Biochemist: What are the two sequences?

Structural biologist: The target is YdaF, a putative ribosomal N-acetyltransferase from Gammaproteobacteria: MQQIIESHRLILRPFSLADAKHVAELAGDKQISEMTANIPYPYSISDAENWIRTHETLFLSGKGVVYAIVLKATSEVIGAISFPKLENGLGILGYWLGVPYWGSGYATEASKSLISFSKEHYGLTKLQVMHLVGNERSKSVIKKLGIKYVGDQVNRMQGKEREVSVYMSEV

The starting binder is a nanobody, numbered sequentially along its chain: QVQLQESGGGLVQAGGSLRLSCAASGSSISDYVMGWYRQAPGKQRELVAVIDGDSTKYADSVKGRFTISRDNAKNTVYLQMDSLRPEDTAVYYCNALLLGFWLDYYWGQGTQVTVSS

Predicted complex (target, then binder):
């Protein structure tokens, strides 16, 4: 069904419900929920389970995919990377990493691997990415991926209007 | 935002039929990927059926017996359950996914289906 993707240090695989406790621990850090769309604070194990349960429906629709980012050295889930939308060749890329795993290039490595795999297997031809204005970590990853800034917009996130910077490129 | 309300559950004899409804409010379901899930006592919630536009998909355990459909004018998704078996006994949940910059998802509260032998 959904294939595993390997990079130098990482495995991208589907989440399972067994991951939910660890996901809640990592994603429940306020630094992540403040800068990531659709992760509420507080974030419970039940929230993680409800999120993981949606992944099969998304994949079977053929219009998106979610991967756990797994560190090969420890077999630990360290974050998530996904196309919450992948339709007509346009993929909207999203990710988050647990705070202990920031600063080691994992988001960039995971992103490059998913993009390369998706060009071949998911018909990806155009990439769209966004981050909340002020999220310098996400901006840095996007810059390393070479994706062009196209403008800001206002989106409604977690019950309030938030400014986001939008980036697009062909792949 | 969308709110989902399941109905149509109940007690039915094996071999019988039941039709579940998932009424949506707050947003039109026409742009959502809609699904039915079920959870039997002591089991994990499992996918039953998915509908996206005219495309439908089913779990192997229900294929040929269950039919998912939707009526956009009534903003409602249905699960027609025929040839019911005691192993179909579960709480049935409706699910909606909105695809975009992030995955928005919504769950209903569930409706109980009990199939007696």
């Amino acid at each position: 069904m959904q294939q595993i993707i390997e990079s130098h240090r990482l495995i991208l695989r589907p989440f399972s419900l067994a991951d939910a406790k660890h996901v809640a621990e990592l994603a429940g850090d306020k630094q992540i929920s403040e800068m990531t769309a659709n992760i509420p604070y507080p974030y419970s194990i039940s929230d993680a389970e409800n999120w993981i349960r949606t992944h099969e429906t998304l994949f079977l629709s053929g219009k998106g995919v979610v991967y756990a980012i797994v560190l090969k050295a420890t077999s630990e889930v360290i974050g998530a990377i996904s196309f919450p939308k992948l339709e007509n060749g346009l993929g909207i890329l999203g990710y988050w990493l647990g705070v202990p795993y920031w600063g080691s290039g994992y988001a960039t490595e995971a992103s490059k691997s998913l993009i390369s795999f998706s060009k071949e297997h998911y018909g990806l031809t155009k990439l769209q990415v966004m981050h909340l204005v002020g999220n310098e970590r996400s901006k840095s990853v996007i810059k390393k991926l070479g994706i062009k800034y196209v403008g800001d917009q206002v989106n409604r996130m977690q019950g309030k209007e938030r400014e986001v910077s939008v980036y697009m490129s062909e792949v | 935002q969308v709110q989902l309300q399941e109905s149509g559950g109940g007690l039915v004899q094996a071999g019988g039929s039941l039709r579940l409804s998932c009424a949506a409010s707050g947003s039109s379901i026409s742009d959502y990927v809609m699904g039915w899930y079920r959870q039997a006592p002591g089991k994990q919630r499992e996918l039953v059926a998915v509908i996206d536009g005219d495309s439908t998909k089913y779990a192997d355990s229900v294929k040929g017996r269950f039919t998912i459909s939707r009526d956009n004018a009534k903003n409602t998704v249905y699960l027609q359950m025929d040839s019911l078996r005691p192993e179909d006994t579960a709480v049935y949940y409706c699910n909606a996914l909105l695809l975009g910059f992030w995955l928005d998802y919504y769950w209903g509260q569930g409706t109980q289906v009990t199939v007696s032998s």

Biochemist: Where does it sit?

Structural biologist: Its framework and CDRs lie against the target's helical stretch from Asn50 to Ser61 and the adjoining Lys63. CDR3 reaches on toward the target's Ala37, Asn38, Met130 and Met157. Every structure and binding effect we discuss is computed, not measured.

Biochemist: What does Y105V do in CDR3?

Structural biologist: It is predicted to be strongly deleterious. The binder's Tyr105 rests against the target's Asn50, Trp51 and Thr54, and with valine no reliable pose emerges. Valine is probably too short to replace the ring's broad surface.

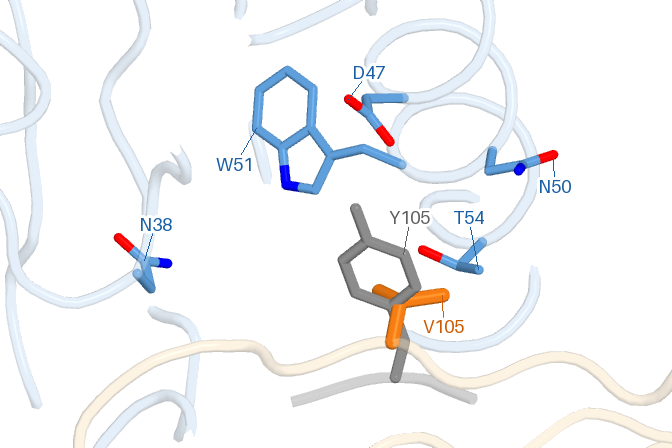
Y105V near the target's Asn50, Trp51 and Thr54, with the old side chain gray, the new one orange and target residues blue. Throughout, dashed lines are the polar contacts of just the one model drawn; the discussion ignores those that don't recur across predictions.

Biochemist: And L97I, also in CDR3?

Structural biologist: That is predicted to be neutral, so the starting design remains the current lead. Isoleucine keeps leucine's contacts with the target's Thr54 and Thr57, though both it and the binder's Leu99 lose touch with Leu58. Either hydrophobic isomer seems to serve.

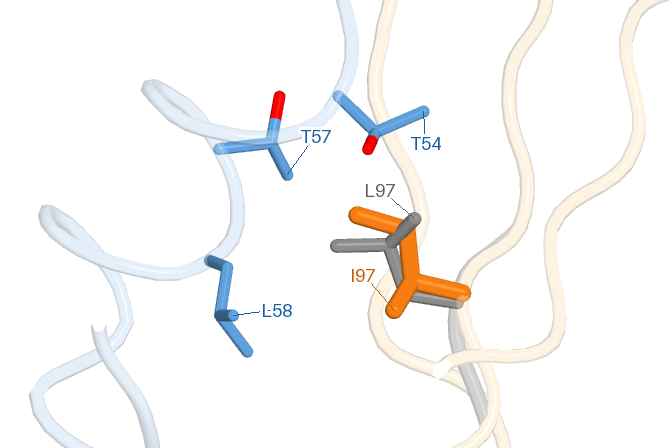
L97I with the target's Thr54, Thr57 and Leu58.

Biochemist: What about D104G in the same loop?

Structural biologist: By the model, the variant is far less likely to bind. The binder's Asp104 only grazes the target's Asn38, so contacts hardly explain why no dependable complex forms. Glycine may leave the loop too flexible.

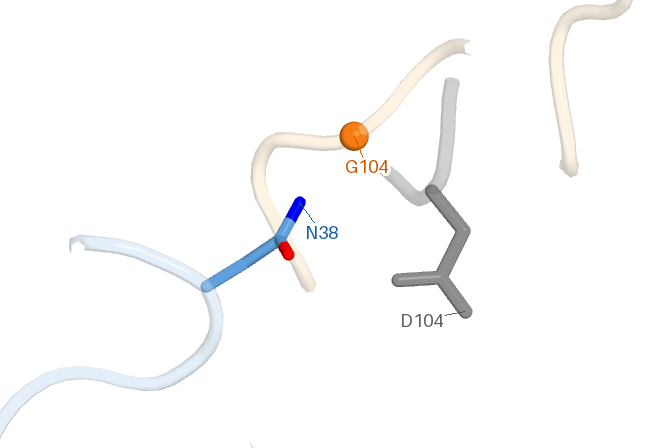
D104G laid onto the earlier design's pose, near the target's Asn38.

Biochemist: How does M34V in CDR1 fare?

Structural biologist: It is predicted to be beneficial, and the variant becomes the current lead. Neither methionine nor valine makes a lasting contact with the target, so the cause is unclear. This position usually faces a nanobody's core, where valine might better support the binding surface.

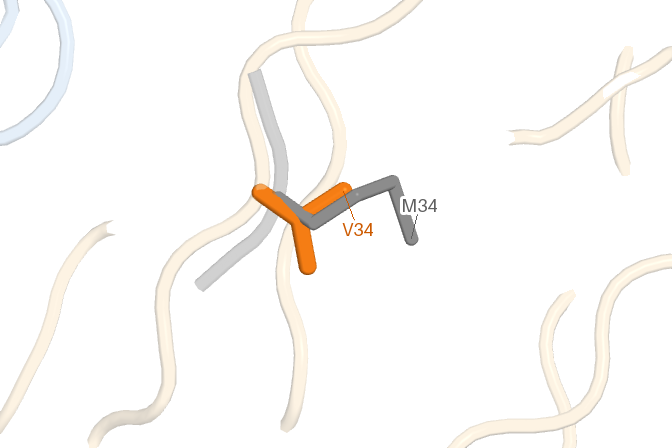
M34V, with no target residue close enough to be drawn.

Biochemist: Back in CDR3, what comes of L99W?

Structural biologist: The model makes binding much less likely. The binder's Leu99 lies against the target's Leu58, Lys63 and Lys85, where the lysines' hydrocarbon stems can accommodate a nonpolar neighbor. Tryptophan yields no credible pose, perhaps because its rigid ring system cannot fit.

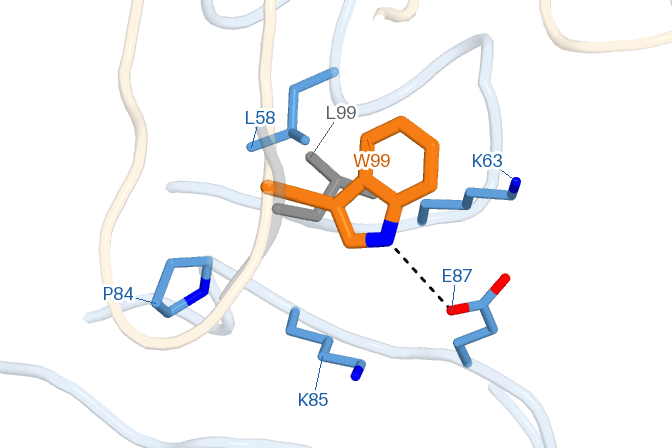
L99W among the target's Leu58, Lys63, Pro84, Lys85 and Glu87.

Biochemist: And G35H in CDR1?

Structural biologist: It is predicted to be highly deleterious. The binder's Gly35 just brushes the target's Thr57, and with histidine the complex cannot be placed with confidence. Having no side chain may be what lets the helix come so close.

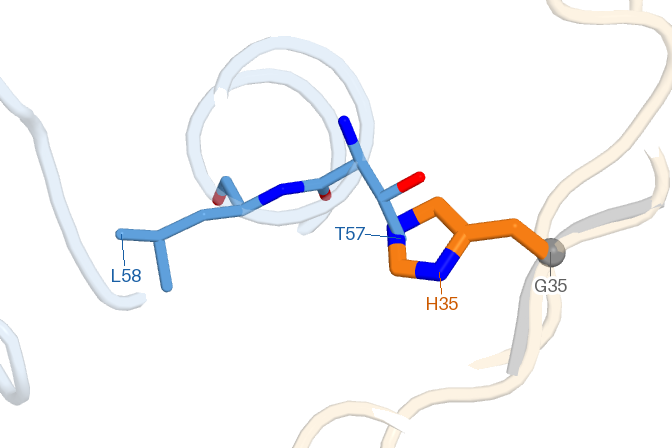
G35H laid onto the earlier design's pose, near the target's Thr57 and Leu58.

Biochemist: What happens with L97I and W102P together in CDR3?

Structural biologist: This variant is more likely to bind, by the model, and both substitutions join Val34 in the current lead. Ile97 covers the target's Thr54, Thr57 and Leu58, as leucine did. Pro102 keeps tryptophan's contacts with Ala37, Asn38 and Met157, but gives up Met130, Asn155 and Arg156.

The binder's Asn95 gains a hydrogen bond to Thr57, and Gly100 gains a backbone-to-backbone one with Pro84. Its Phe101 trades Ile92 and Gln128 for Ala37, while Leu99 leaves Leu58. Proline may stiffen the loop in a useful shape. That fits L97I being neutral earlier, though W102P never appears alone.

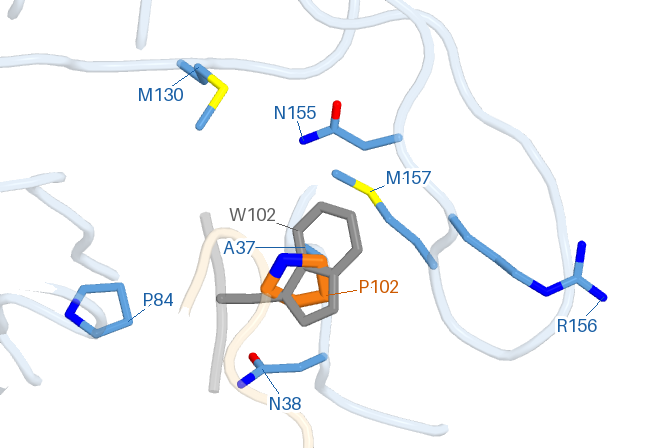
W102P with the target's Ala37, Asn38, Met130 and Met157 among its neighbors.

Biochemist: How about L99M?

Structural biologist: The prediction is deleterious. Methionine keeps leucine's contacts with the target's Lys63 and Lys85 and adds Leu58, but the binder's Asn95 loses its hydrogen bond to Thr57. Taken with tryptophan, this suggests that leucine's compact shape suits the spot better than extra reach does.

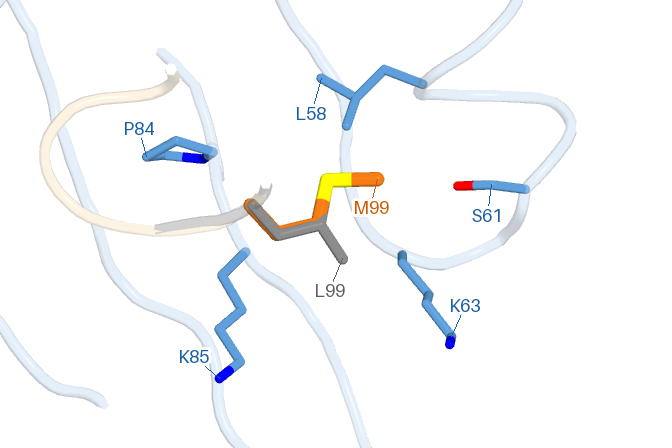
L99M beside the target's Leu58, Lys63 and Lys85.

Biochemist: What of V33N in CDR1 combined with I97H?

Structural biologist: The pair is predicted to be severely deleterious. The binder's Val33 touches the target's Ser61, and Ile97 covers Thr54, Thr57 and Leu58, whereas the variant has no trustworthy pose. Burying polar groups in place of hydrocarbon could be costly at either position, and the effects cannot be separated.

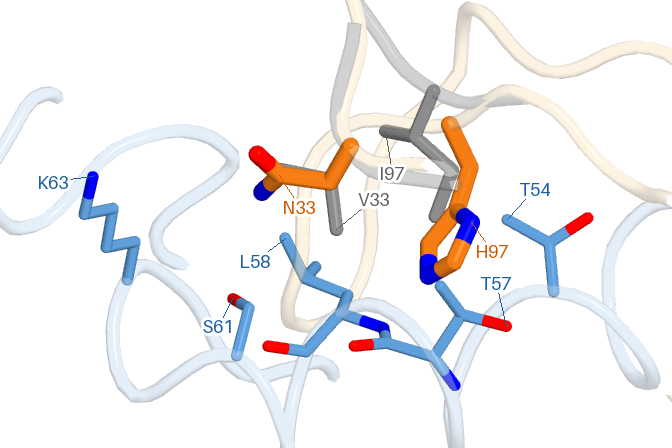
V33N and I97H laid onto the earlier design's pose, near the target's Thr54, Thr57, Leu58 and Ser61.

Biochemist: What does G100D do in CDR3?

Structural biologist: It leaves the nanobody far less likely to bind, by the model. Gly100's backbone hydrogen bond with the target's Pro84 dwindles to a glancing contact. The binder's Phe101 gains Ile92 and its Asp104 hydrogen-bonds to Asn38, but these do not compensate. The loop may need a backbone shape that glycine adopts most easily.

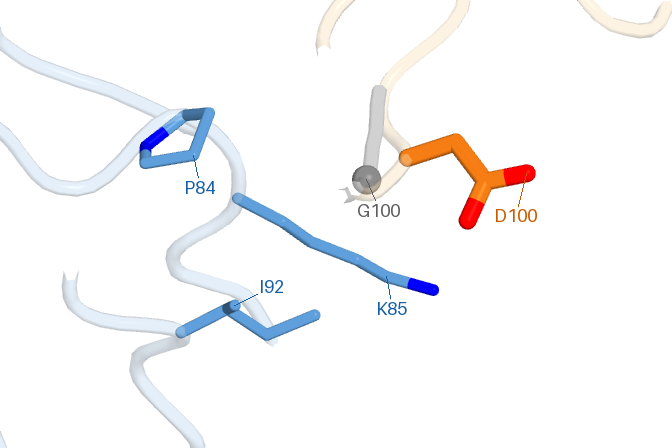
G100D near the target's Pro84, Lys85 and Ile92.

Biochemist: And F101Y next door?

Structural biologist: The predicted effect is neutral, and the current lead keeps phenylalanine. Both rings sit against the target's Ala37, Met130 and Met157, and both residues hydrogen-bond to Asn155 through their backbone. The added hydroxyl appears to contribute little in this largely nonpolar patch.

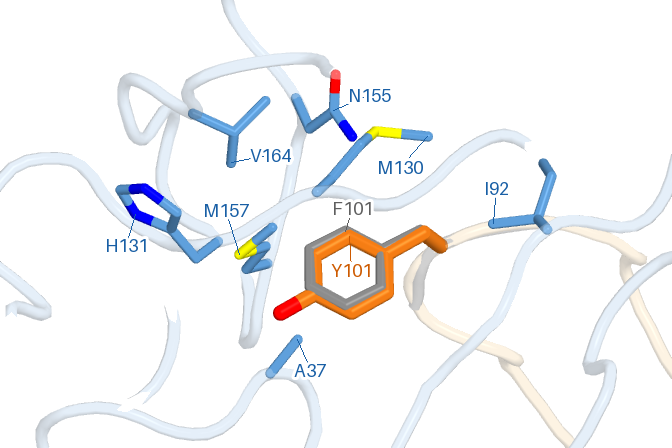
F101Y with the target's Ala37, Met130, Asn155 and Met157.

Biochemist: Over in CDR2, what about D52F?

Structural biologist: By the model, binding is about as likely as before, so the current lead stands. The binder's Asp52 forms a salt bridge with the target's Lys63, while phenylalanine lies against Lys63 and Ser61. The new packing may offset the lost charge pair, or that pair may be worth little.

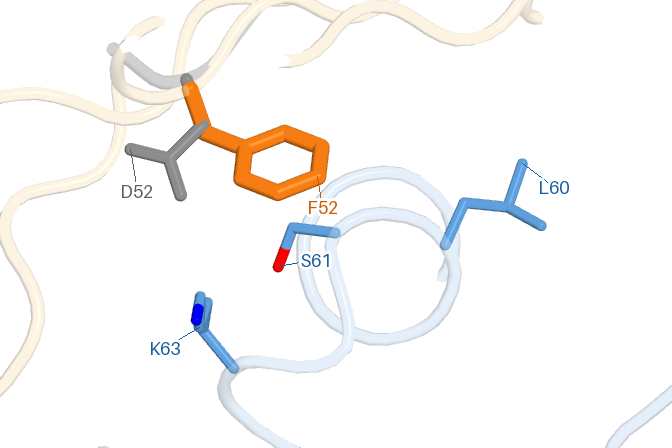
D52F beside the target's Leu60, Ser61 and Lys63.

Biochemist: How do G100T and F101Y fare together?

Structural biologist: They are predicted to be strongly deleterious. Thr100 loses glycine's backbone hydrogen bond and scarcely reaches the target's Pro84. Tyr101 keeps Met130, Met157 and the bond to Asn155, but swaps Ala37 for Ile92, and the binder's Tyr105 leaves Asn50. Since F101Y alone is neutral in this same lead, threonine is the likely cause, echoing aspartate at position 100.

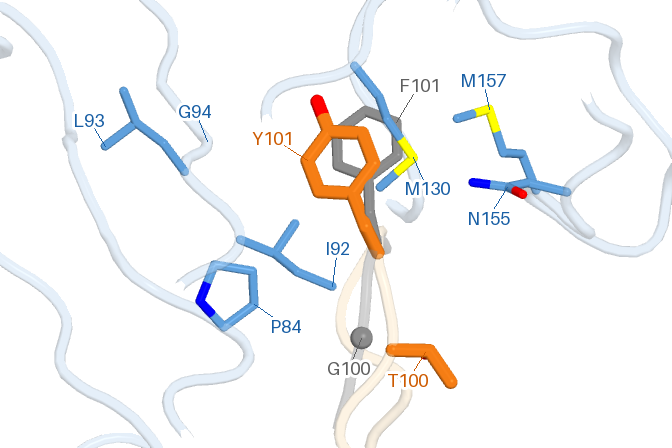
G100T and F101Y near the target's Pro84, Ile92, Met130, Asn155 and Met157.

Biochemist: What about I97N by itself?

Structural biologist: Binding becomes much less likely in the model. The binder's Ile97 meets the target's Thr54, Thr57 and Leu58, but asparagine gives no convincing pose. Threonine methyl groups and leucine offer a hydrophobic surface, which presumably suits leucine or isoleucine far better than an amide.

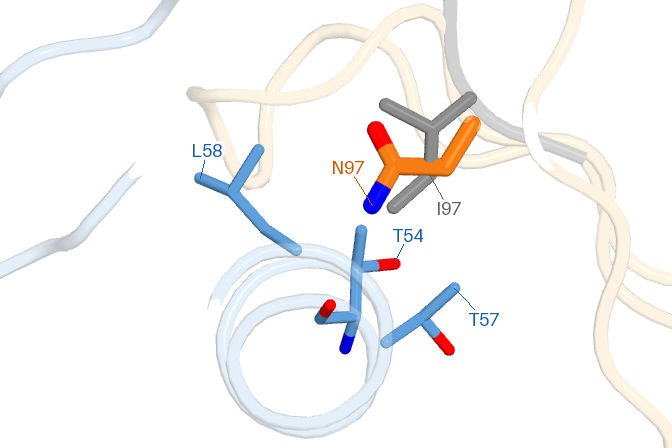
I97N laid onto the earlier design's pose, by the target's Thr54, Thr57 and Leu58.

Biochemist: And V50H in CDR2?

Structural biologist: That substitution is predicted to be very deleterious. Histidine retains valine's contact with the target's Thr57 and adds Leu60. However, the binder's Tyr37 loses its packing on Thr57 and its hydrogen bond to that residue's backbone, and Leu47 loses Leu60. The larger ring may wedge the framework away from the helix.

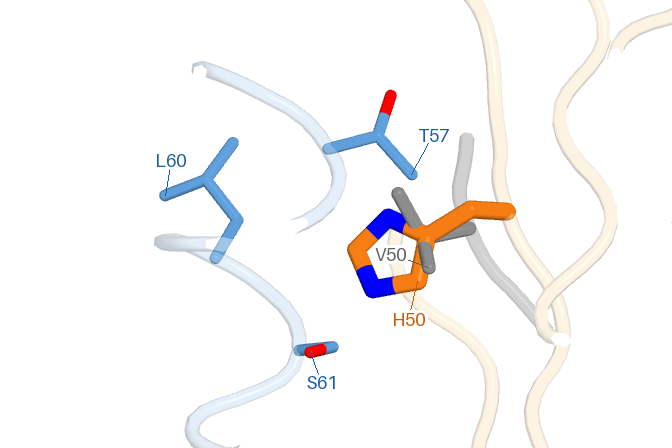
V50H with the target's Thr57, Leu60 and Ser61.

Biochemist: What does D52S do?

Structural biologist: The model calls it beneficial, and Ser52 enters the current lead. Serine replaces the salt bridge to the target's Lys63 with a hydrogen bond and still packs against it. The binder's Val50 now also meets Leu60 and Ser61, and its Lys57 packs against Leu60. A small, uncharged residue may let CDR2 settle closer. As with phenylalanine, the negative charge appears dispensable.

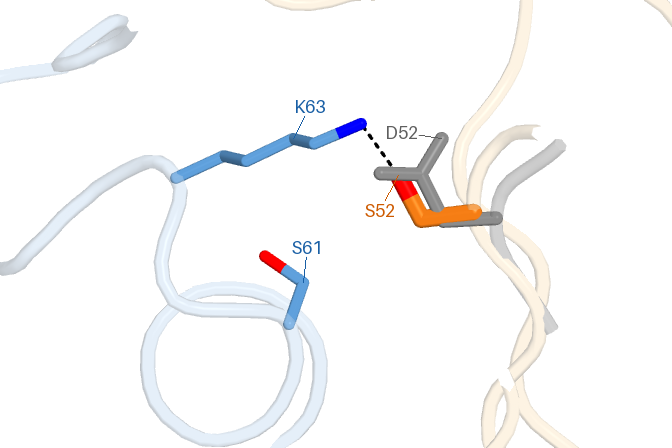
D52S beside the target's Ser61 and Lys63.

Biochemist: What about I97L with F101V?

Structural biologist: That variant is far less likely to bind, by the model. Leu97 touches the same target residues as isoleucine. Val101 keeps Met130 and gains Ile92, but loses Ala37, Met157, Val164 and the backbone hydrogen bond to Asn155. The binder's Pro102 also leaves Met157, Leu103 leaves Leu58, and Asn95 loses a hydrogen bond to Thr54, though Trp107 gains packing there. Losing the ring is the likelier cause, since leucine and isoleucine were comparable earlier, but F101V is not isolated.

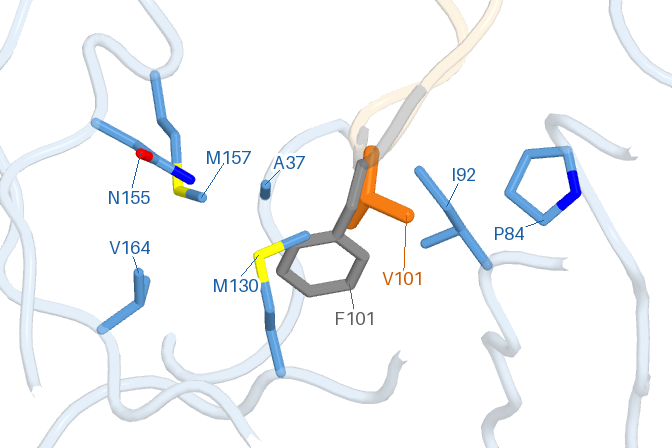
F101V near the target's Ala37, Ile92, Met130, Asn155, Met157 and Val164.

Biochemist: Which design is best overall?

Structural biologist: The one carrying M34V, D52S, L97I and W102P. By the model, it is far more likely to bind than the start, and its interface is confidently predicted: QVQLQESGGGLVQAGGSLRLSCAASGSSISDYVVGWYRQAPGKQRELVAVISGDSTKYADSVKGRFTISRDNAKNTVYLQMDSLRPEDTAVYYCNAILLGFPLDYYWGQGTQVTVSS

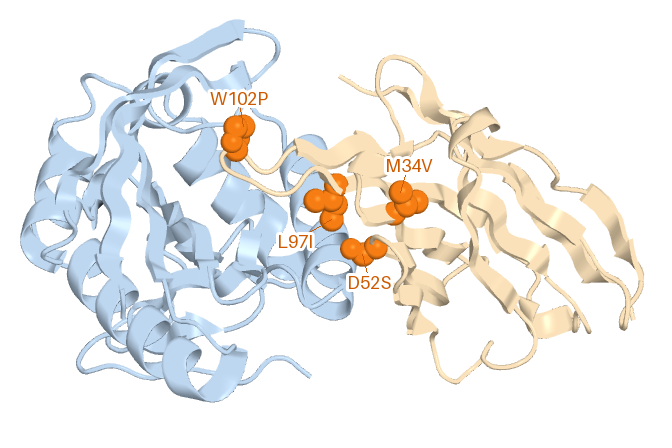
The whole final complex, with the target pale blue, the binder pale orange and side chains that differ from the start as orange spheres.

Biochemist: So what does this target want from a binder?

Structural biologist: Along the target's helix, the predictions favor a close, largely hydrophobic fit. The binder offers isoleucine or leucine at 97 against Thr54, Thr57 and Leu58, a tyrosine ring at 105 against Trp51, and small residues at 35 and 50. Its Tyr37, Asn95 and Trp107 add hydrogen bonds. Beside the target's Lys63, serine is favored at binder position 52 and leucine at 99.

Farther along CDR3, the predictions favor glycine at 100 for the backbone bond to the target's Pro84, and phenylalanine or tyrosine at 101 against Met130 and Met157. They also favor proline at 102, seen only together with Ile97, and valine at 34, away from the interface.

They argue against a polar residue at binder position 97, bulk at 35 or 50, longer side chains at 99, replacing Gly100, glycine at 104, and shrinking the ring at 105 or, probably, at 101.